Substitutions in a nanobody designed against a MIP18 family-like protein

The target is a MIP18 family-like domain-containing protein from Spirochaetia, and the sequence used may represent just one domain. The binding site spans a helix, a neighboring strand and adjoining loops.

Target sequence: MSSLENSIDAKLRTILDPEVGLNIVDLGLVNRVSVKEGDIYIEMTLTSPGCPVGPLILEEVESTLKAEWPEYEVILSLVFDPPWSPERISQEGRKALQL

Starting nanobody (VHH) sequence: QVQLQESGGGLVQAGGSLRLSCAASGRTSDIDSIGWFRKAPGKEREFVAAINWSDSSTYYADSVKGRFAFSRDNAKNTVYLQMNSLKPEDTAVYYCVAFVLEPISTRVELFRTYWGQGTQVTVSS

This is the structural model for those sequences.
Amino acid sequence: MSSLENSIDAKLRTILDPEVGLNIVDLGLVNRVSVKEGDIYIEMTLTSPGCPVGPLILEEVESTLKAEWPEYEVILSLVFDPPWSPERISQEGRKALQL
Amino acid sequence: QVQLQESGGGLVQAGGSLRLSCAASGRTSDIDSIGWFRKAPGKEREFVAAINWSDSSTYYADSVKGRFAFSRDNAKNTVYLQMNSLKPEDTAVYYCVAFVLEPISTRVELFRTYWGQGTQVTVSS
């Protein structure tokens, strides 16, 4: 992982899922972060395909990264195969949710 | 590929009401949801409300819950935001946004946003 990709990961940790109250990285919504030729690629999932706040989370990801790295285009894709499961919640996330 | 036209802004006294309209045109079949954001001078752009395109379920920012409500009428591809009990702090340019999930394979959707040009809402005390 590049230094830029680490910085992007840190910034994504500031974004919360408003239904769960946990940041999207610890919740396991971020599958992949990569940077290629002036573009930031984020592959994400959601806790379910019908998540009603899903588009709001995705918009916040896009706008947050664009504000920090305005010369990059943010390419945000959504995937559900494999589907999200609670096993994807990090140890820090489990502690924060008192699980 | 999606164009949005907002209308219904204006000047109103505190405690008053306005109804914003957002008409979508173009390639509307991929719209997942329509939302409203607002931008006041000296403040960051703020989420206001969103409505799911297919089932009309809604989500509101805490600051507007109970005062703002979405509706749809028989007019196709148009949503309305009823804004009641308006306060001076609701003064902003209101932007309609279409959230689009474009299928690029059987398992992957690309996220895109399309924004209107905005409509001014001014609430005087």

Residues are numbered sequentially along each chain, not by an antibody scheme. All structures and outcomes here are computed, and none has been measured. At the start, the binder's framework, CDR2 and CDR3 meet the target helix around Pro55, Leu56 and Glu59, while CDR3 also runs along the strand from Leu76 to Val79. Each variant is made from, and compared with, the working design, initially this starting sequence.

Variant 1. F99N replaces a CDR3 phenylalanine that packs against target Pro55 and Glu59. Predicted affinity decreases sharply. No reliable binding pose emerges, probably because a small polar amide cannot cover the helix as the ring does.

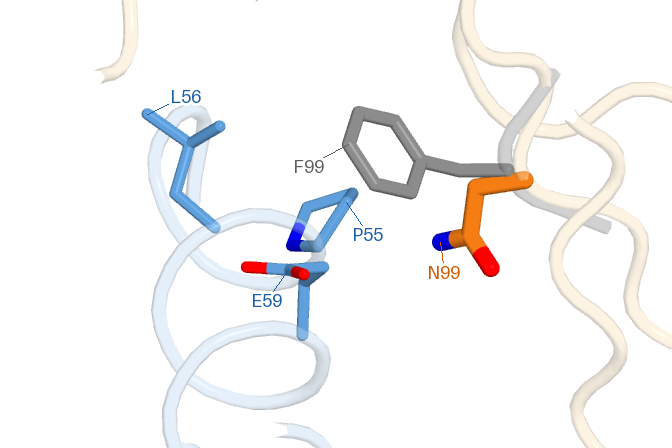
F99N near target Pro55, Leu56 and Glu59, laid onto the earlier design's pose, with the old side chain gray, the new one orange and target residues blue. In every panel, a dashed line is a polar contact in that particular model; the text counts only contacts that most of the models share.

Variant 2. F99V is paired with R107K, also in CDR3. Phe99 rests on the target helix, and Arg107 forms a salt bridge with target Asp81. The variant ranks far worse, and its placement becomes uncertain. Valine may be too short to replace the ring, although the two effects are not separated.

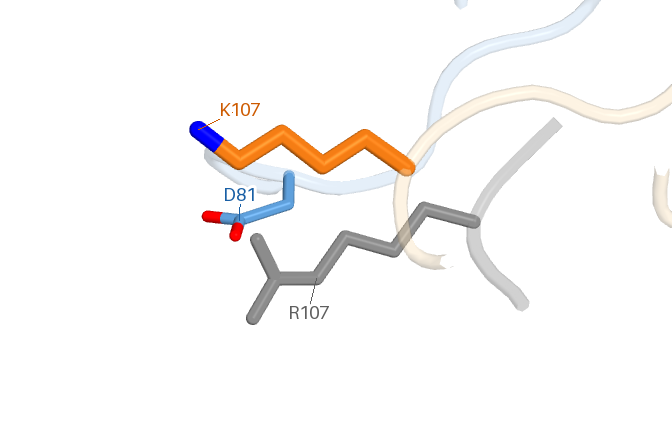
R107K beside target Asp81.

Variant 3. V100A shortens a CDR3 residue with no consistent target contact, while R107K again alters the partner of target Asp81. Predicted binding is weaker. Lys107 keeps the salt bridge and Ala100 stays off the target, so the contacts do not explain the decline.

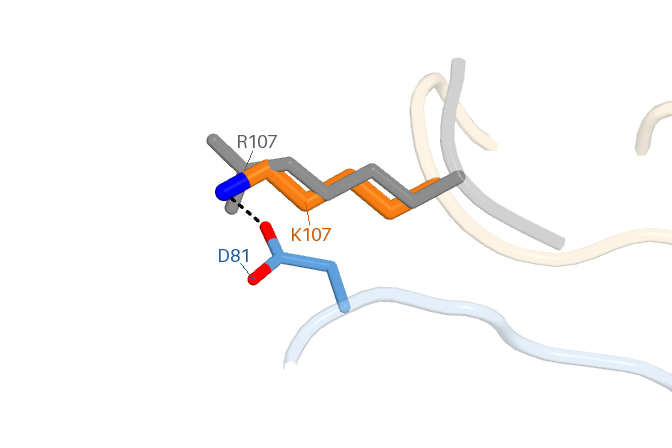
R107K with target Asp81.

Variant 4. D32Q changes a CDR1 aspartate that grazes target Pro55. This variant underperforms in silico. Gln32 makes no lasting contact, suggesting that a longer, flexible side chain finds nothing to settle against.

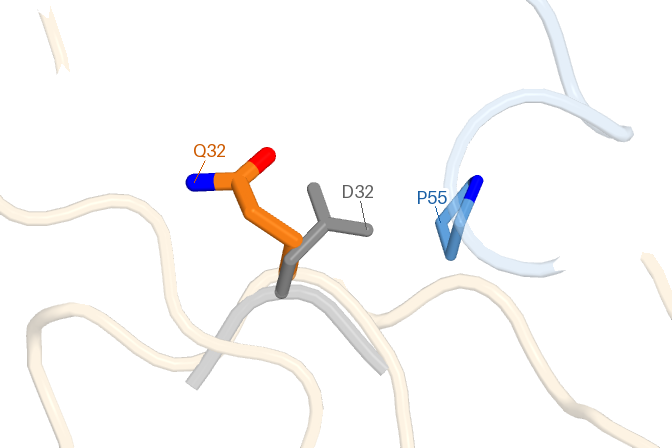
D32Q near target Pro55.

Variant 5. T113R replaces a CDR3 threonine in light contact with target Glu59 and Glu62. The result is expected to be a much weaker binder. Arg113 forms salt bridges with both glutamates but also approaches target Lys66. Repulsion from that lysine, or the added bulk, may outweigh the favorable charge pairing.

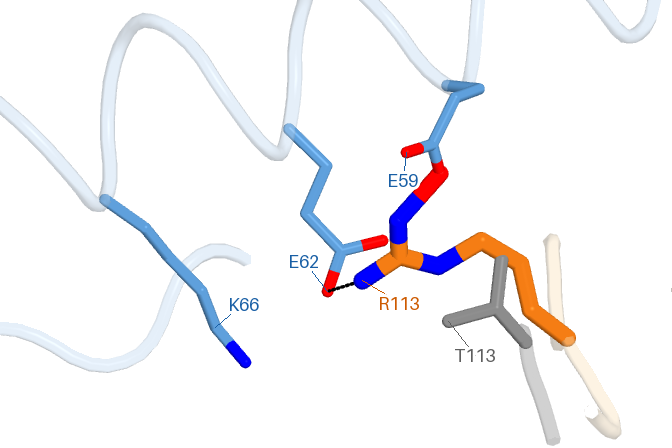
T113R among target Glu59, Glu62 and Lys66.

Variant 6. L101F and V108T alter CDR3 residues that lie against target Leu78 and Val79, respectively. Predicted affinity increases. Phe101 retains Leu78 and also reaches target Pro55 and Leu58, while Thr108 keeps the Val79 contact. A ring spanning the nonpolar surface between helix and strand is a plausible cause, though neither substitution is tested alone. Both enter the working design.

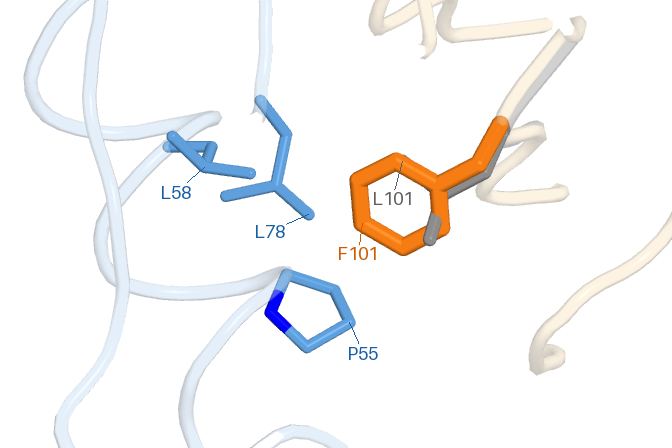
L101F with target Pro55, Leu58 and Leu78.

Variant 7. Y59L and F99E remove aromatic side chains from CDR2 and CDR3. Binder Tyr59 contacts target Val53 and Leu56, and Phe99 now touches target Pro55, Leu56 and Glu59. Predicted binding is far weaker, with no dependable pose. A carboxylate facing nonpolar residues and an acidic one is likely unfavorable, and Y59L may contribute too.

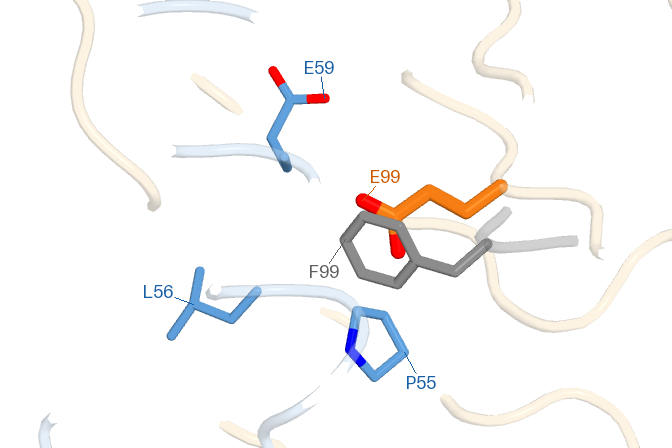
F99E near target Pro55, Leu56 and Glu59.

Variant 8. F111V and T113A shrink two CDR3 residues. Phe111 packs against target Pro55, Leu58, Glu59 and Leu76 and hydrogen-bonds to Leu76, backbone to backbone; Thr113 brushes target Glu59 and Glu62. The pair underperforms by a wide margin in silico. Val111 keeps the backbone bond and touches Leu58, Leu76 and Leu78, but loses Pro55 and Glu59, and Ala113 loses its contacts. Binder Tyr59 and Phe99 also slip off target Leu56, suggesting that the smaller side chains let the interface shift.

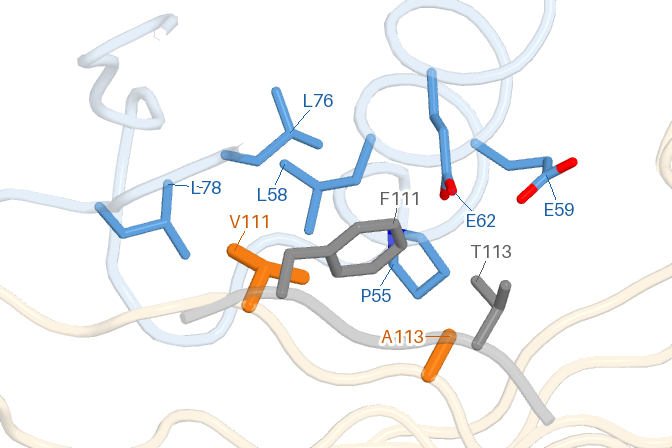
F111V and T113A with target Pro55, Leu58, Glu59, Glu62, Leu76 and Leu78.

Variant 9. Y59F removes the hydroxyl from the binder ring on target Val53 and Leu56, and F111W enlarges the ring between the target's helix and strand. The variant ranks much worse and cannot be placed with confidence. The indole may be too large for that space, although Y59F is not excluded as a cause.

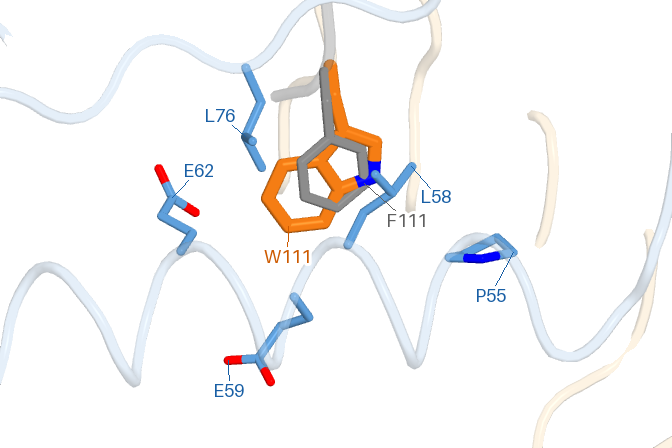
F111W near target Pro55, Leu58, Glu59, Glu62 and Leu76.

Variant 10. E109D and F111D change the CDR3 residues whose backbones bond to target Leu78 and Leu76, respectively. Predicted affinity decreases steeply, and no convincing pose is found. Asp111 would put a negative charge among target leucines and near Glu59, and aspartate's low strand propensity could disturb the pairing at either position.

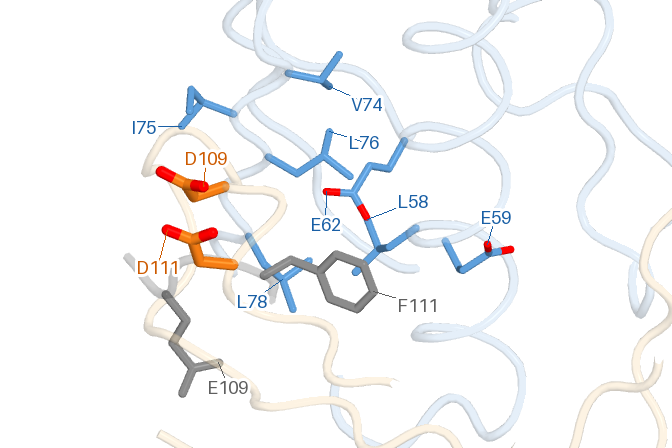
F111D and E109D near target Leu58, Glu59, Glu62, Leu76 and Leu78, laid onto the earlier design's pose.

Variant 11. F99L exchanges the binder ring on target Pro55, Leu56 and Glu59 for leucine, and L110A trims a CDR3 residue that skims target Ile75, Leu76 and Ser77. A far weaker binder is expected, and the pose is again unresolved. Together with the other replacements of Phe99, this suggests that hydrophobicity without a flat ring is insufficient, though L110A may share responsibility.

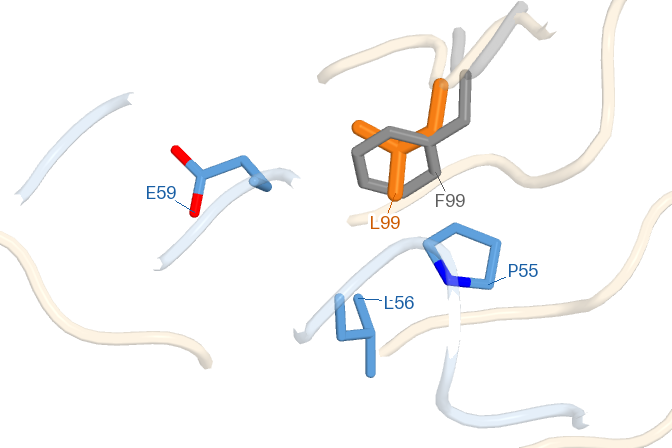
F99L near target Pro55, Leu56 and Glu59.

Variant 12. D32Y alters the CDR1 residue at the edge of target Pro55, and E109M alters the CDR3 residue bonded to the backbone of target Leu78. Predicted binding is essentially unchanged. Tyr32 hydrogen-bonds to the backbone of target Pro49 and Cys51 and lies on Pro55, while Met109 keeps its backbone bond and reaches target Phe80. Binder Phe101 loses Pro55, which may offset these gains. Neither substitution is kept.

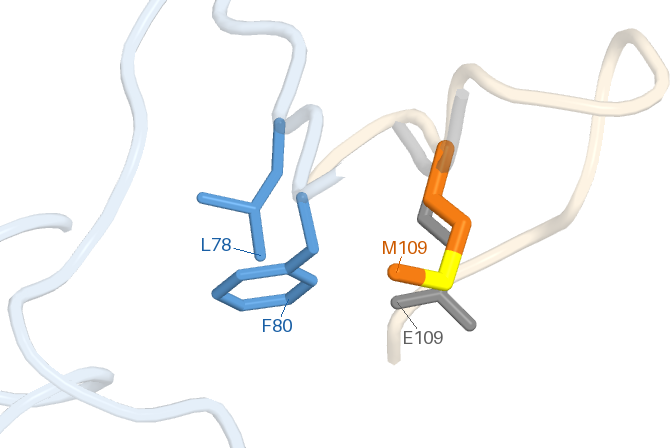
E109M with target Leu78 and Phe80.

Variant 13. S33T adds a methyl group to a CDR1 residue in marginal contact with target Pro55, and R107G removes the side chain paired with target Asp81. This variant outperforms the working design in silico. Thr33 still only grazes Pro55, and Gly107 sits loosely by target Leu78, Val79 and Phe80. The salt bridge thus appears dispensable. Glycine may let CDR3 bend more comfortably, but the contacts do not establish which substitution helps. Both are carried forward.

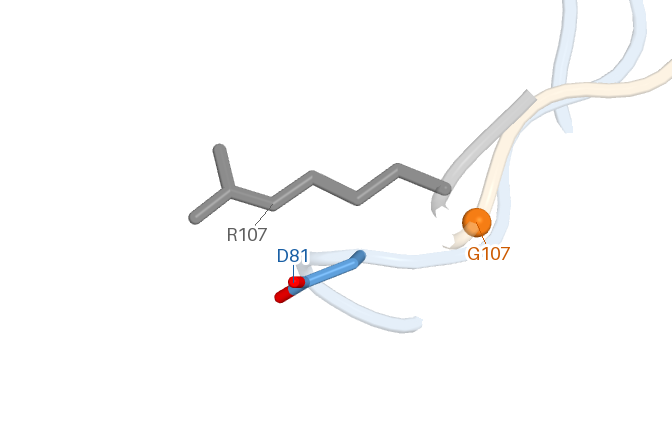
R107G near target Asp81.

Variant 14. D32H acts alone on the CDR1 aspartate that lightly touches target Pro55. The variant is expected to be a stronger binder. His32 hydrogen-bonds to the backbone of target Pro49 and packs against Gly50 and Pro55. Binder Thr33, Asn52 and Phe101 gain contacts with target Pro52, Gly50 and Leu46, respectively, while Phe37, Thr108 and Thr113 lose contacts elsewhere. A ring with a hydrogen-bond donor seems to suit this loop: tyrosine also reaches it, whereas glutamine does not. D32H joins the working design.

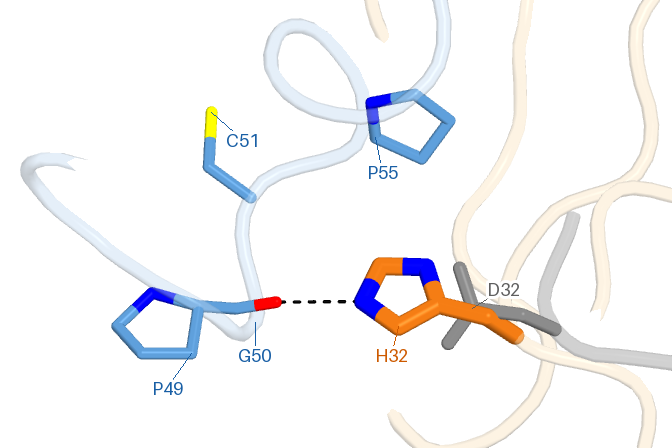
D32H with target Pro49, Gly50, Cys51 and Pro55.

Variant 15. F111M replaces the CDR3 ring that now contacts target Pro55, Leu58, Glu59, Glu62 and Leu76. Predicted binding is much weaker. Met111 stays on the helix but loses Glu62 and Leu76, including the backbone bond, and binder Phe101 leaves target Leu46. Phenylalanine's size and rigid shape probably allow it to engage helix and strand together.

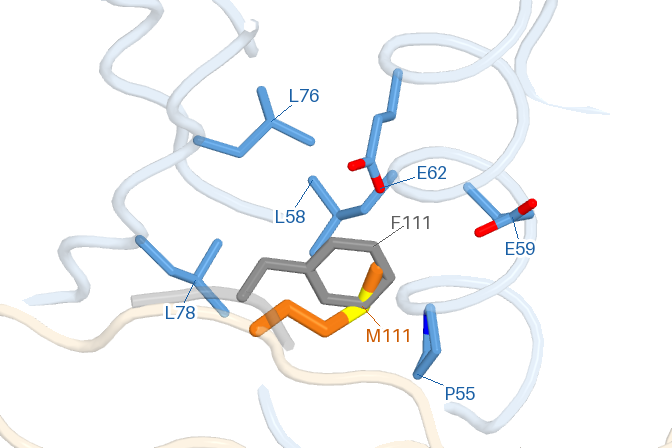
F111M with target Pro55, Leu58, Glu59, Glu62, Leu76 and Leu78.

Variant 16. I51F enlarges a CDR2 residue that makes no regular target contact, and T108G removes a CDR3 side chain now only brushing target Ser77, Leu78 and Val79. The combination ranks worse. Phe51 remains off the target and Gly108 makes only faint contact, but binder His32 loses its hydrogen bond and packing. The effect may be indirect, with either substitution altering how the binder's loops sit.

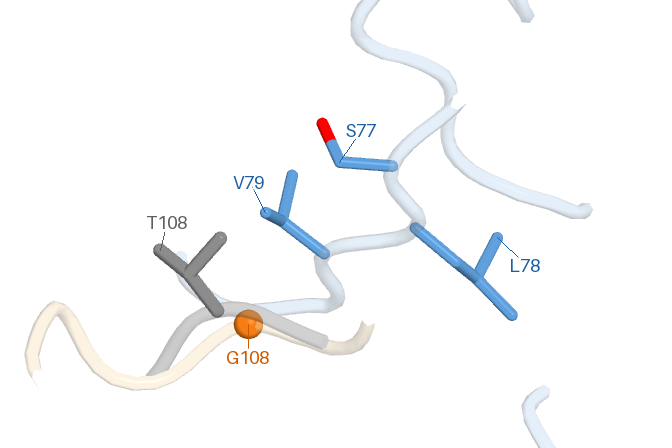
T108G near target Ser77, Leu78 and Val79.

Variant 17. Y59F, at the binder tyrosine on target Val53 and Leu56, is combined with L110D, at a CDR3 leucine now resting on target Ser77. Predicted affinity decreases greatly. Phe59 preserves the tyrosine's packing, whereas Asp110 leaves Ser77 and only skims target Leu76. This points tentatively to L110D, since aspartate is poorly suited to a paired strand, but the lost hydroxyl could also matter.

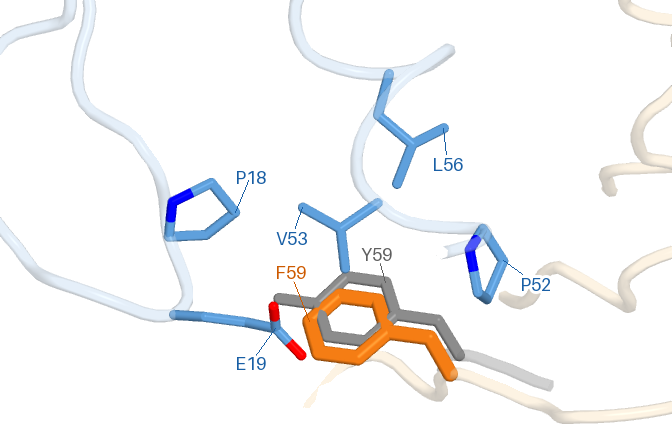
Y59F with target Pro18, Glu19, Pro52, Val53 and Leu56.

Variant 18. T33V changes the CDR1 residue on target Pro52, and E109V changes the CDR3 residue bonded to the backbone of target Leu78. The variant underperforms in silico. Val33 adds contact with target Pro55, and Val109 keeps the bond while packing against Leu78. However, binder His32 no longer packs against target Gly50 or Pro55, and Phe101 loses target Leu46. The new nonpolar contacts may come at the expense of better ones.

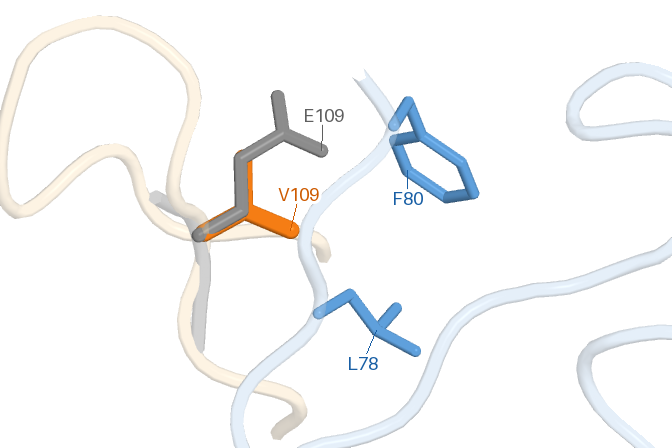
E109V with target Leu78 and Phe80.

The best design overall is variant 14, which carries D32H, S33T, L101F, R107G and V108T. It ranks far better than the starting nanobody, and its interface is predicted with confidence.

Final sequence: QVQLQESGGGLVQAGGSLRLSCAASGRTSDIHTIGWFRKAPGKEREFVAAINWSDSSTYYADSVKGRFAFSRDNAKNTVYLQMNSLKPEDTAVYYCVAFVFEPISTGTELFRTYWGQGTQVTVSS

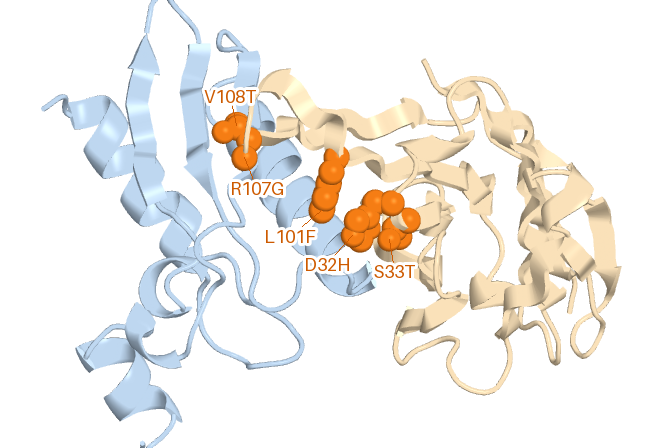
The final complex, with the target pale blue, the binder pale orange and side chains that differ from the start as orange spheres.

Against this target, the predictions favor an aromatic core in CDR3: Phe99 on target Pro55, Leu56 and Glu59, Phe111 spanning the helix and Leu76, and Phe101 reaching across Leu46, Pro55, Leu58, Leu78 and Phe80. The backbones of binder residues 109 and 111 pair with target Leu78 and Leu76, with Leu110 retained between them. At binder position 32, histidine is favored, offering a compact ring that hydrogen-bonds to the target loop, supported by Thr33 and Asn52. Binder Phe37, Phe47 and Tyr59 cover target Leu56, and Arg45 pairs with target Glu59, although the framework contacts are not tested by substitution.

The predictions disfavor every replacement tried for binder Phe99 or Phe111, variants that put aspartate in the paired CDR3 strand, and arginine at position 113, near target Lys66. A salt bridge to target Asp81 appears unnecessary, and added contacts seem to help only when the central rings and His32 keep their fit.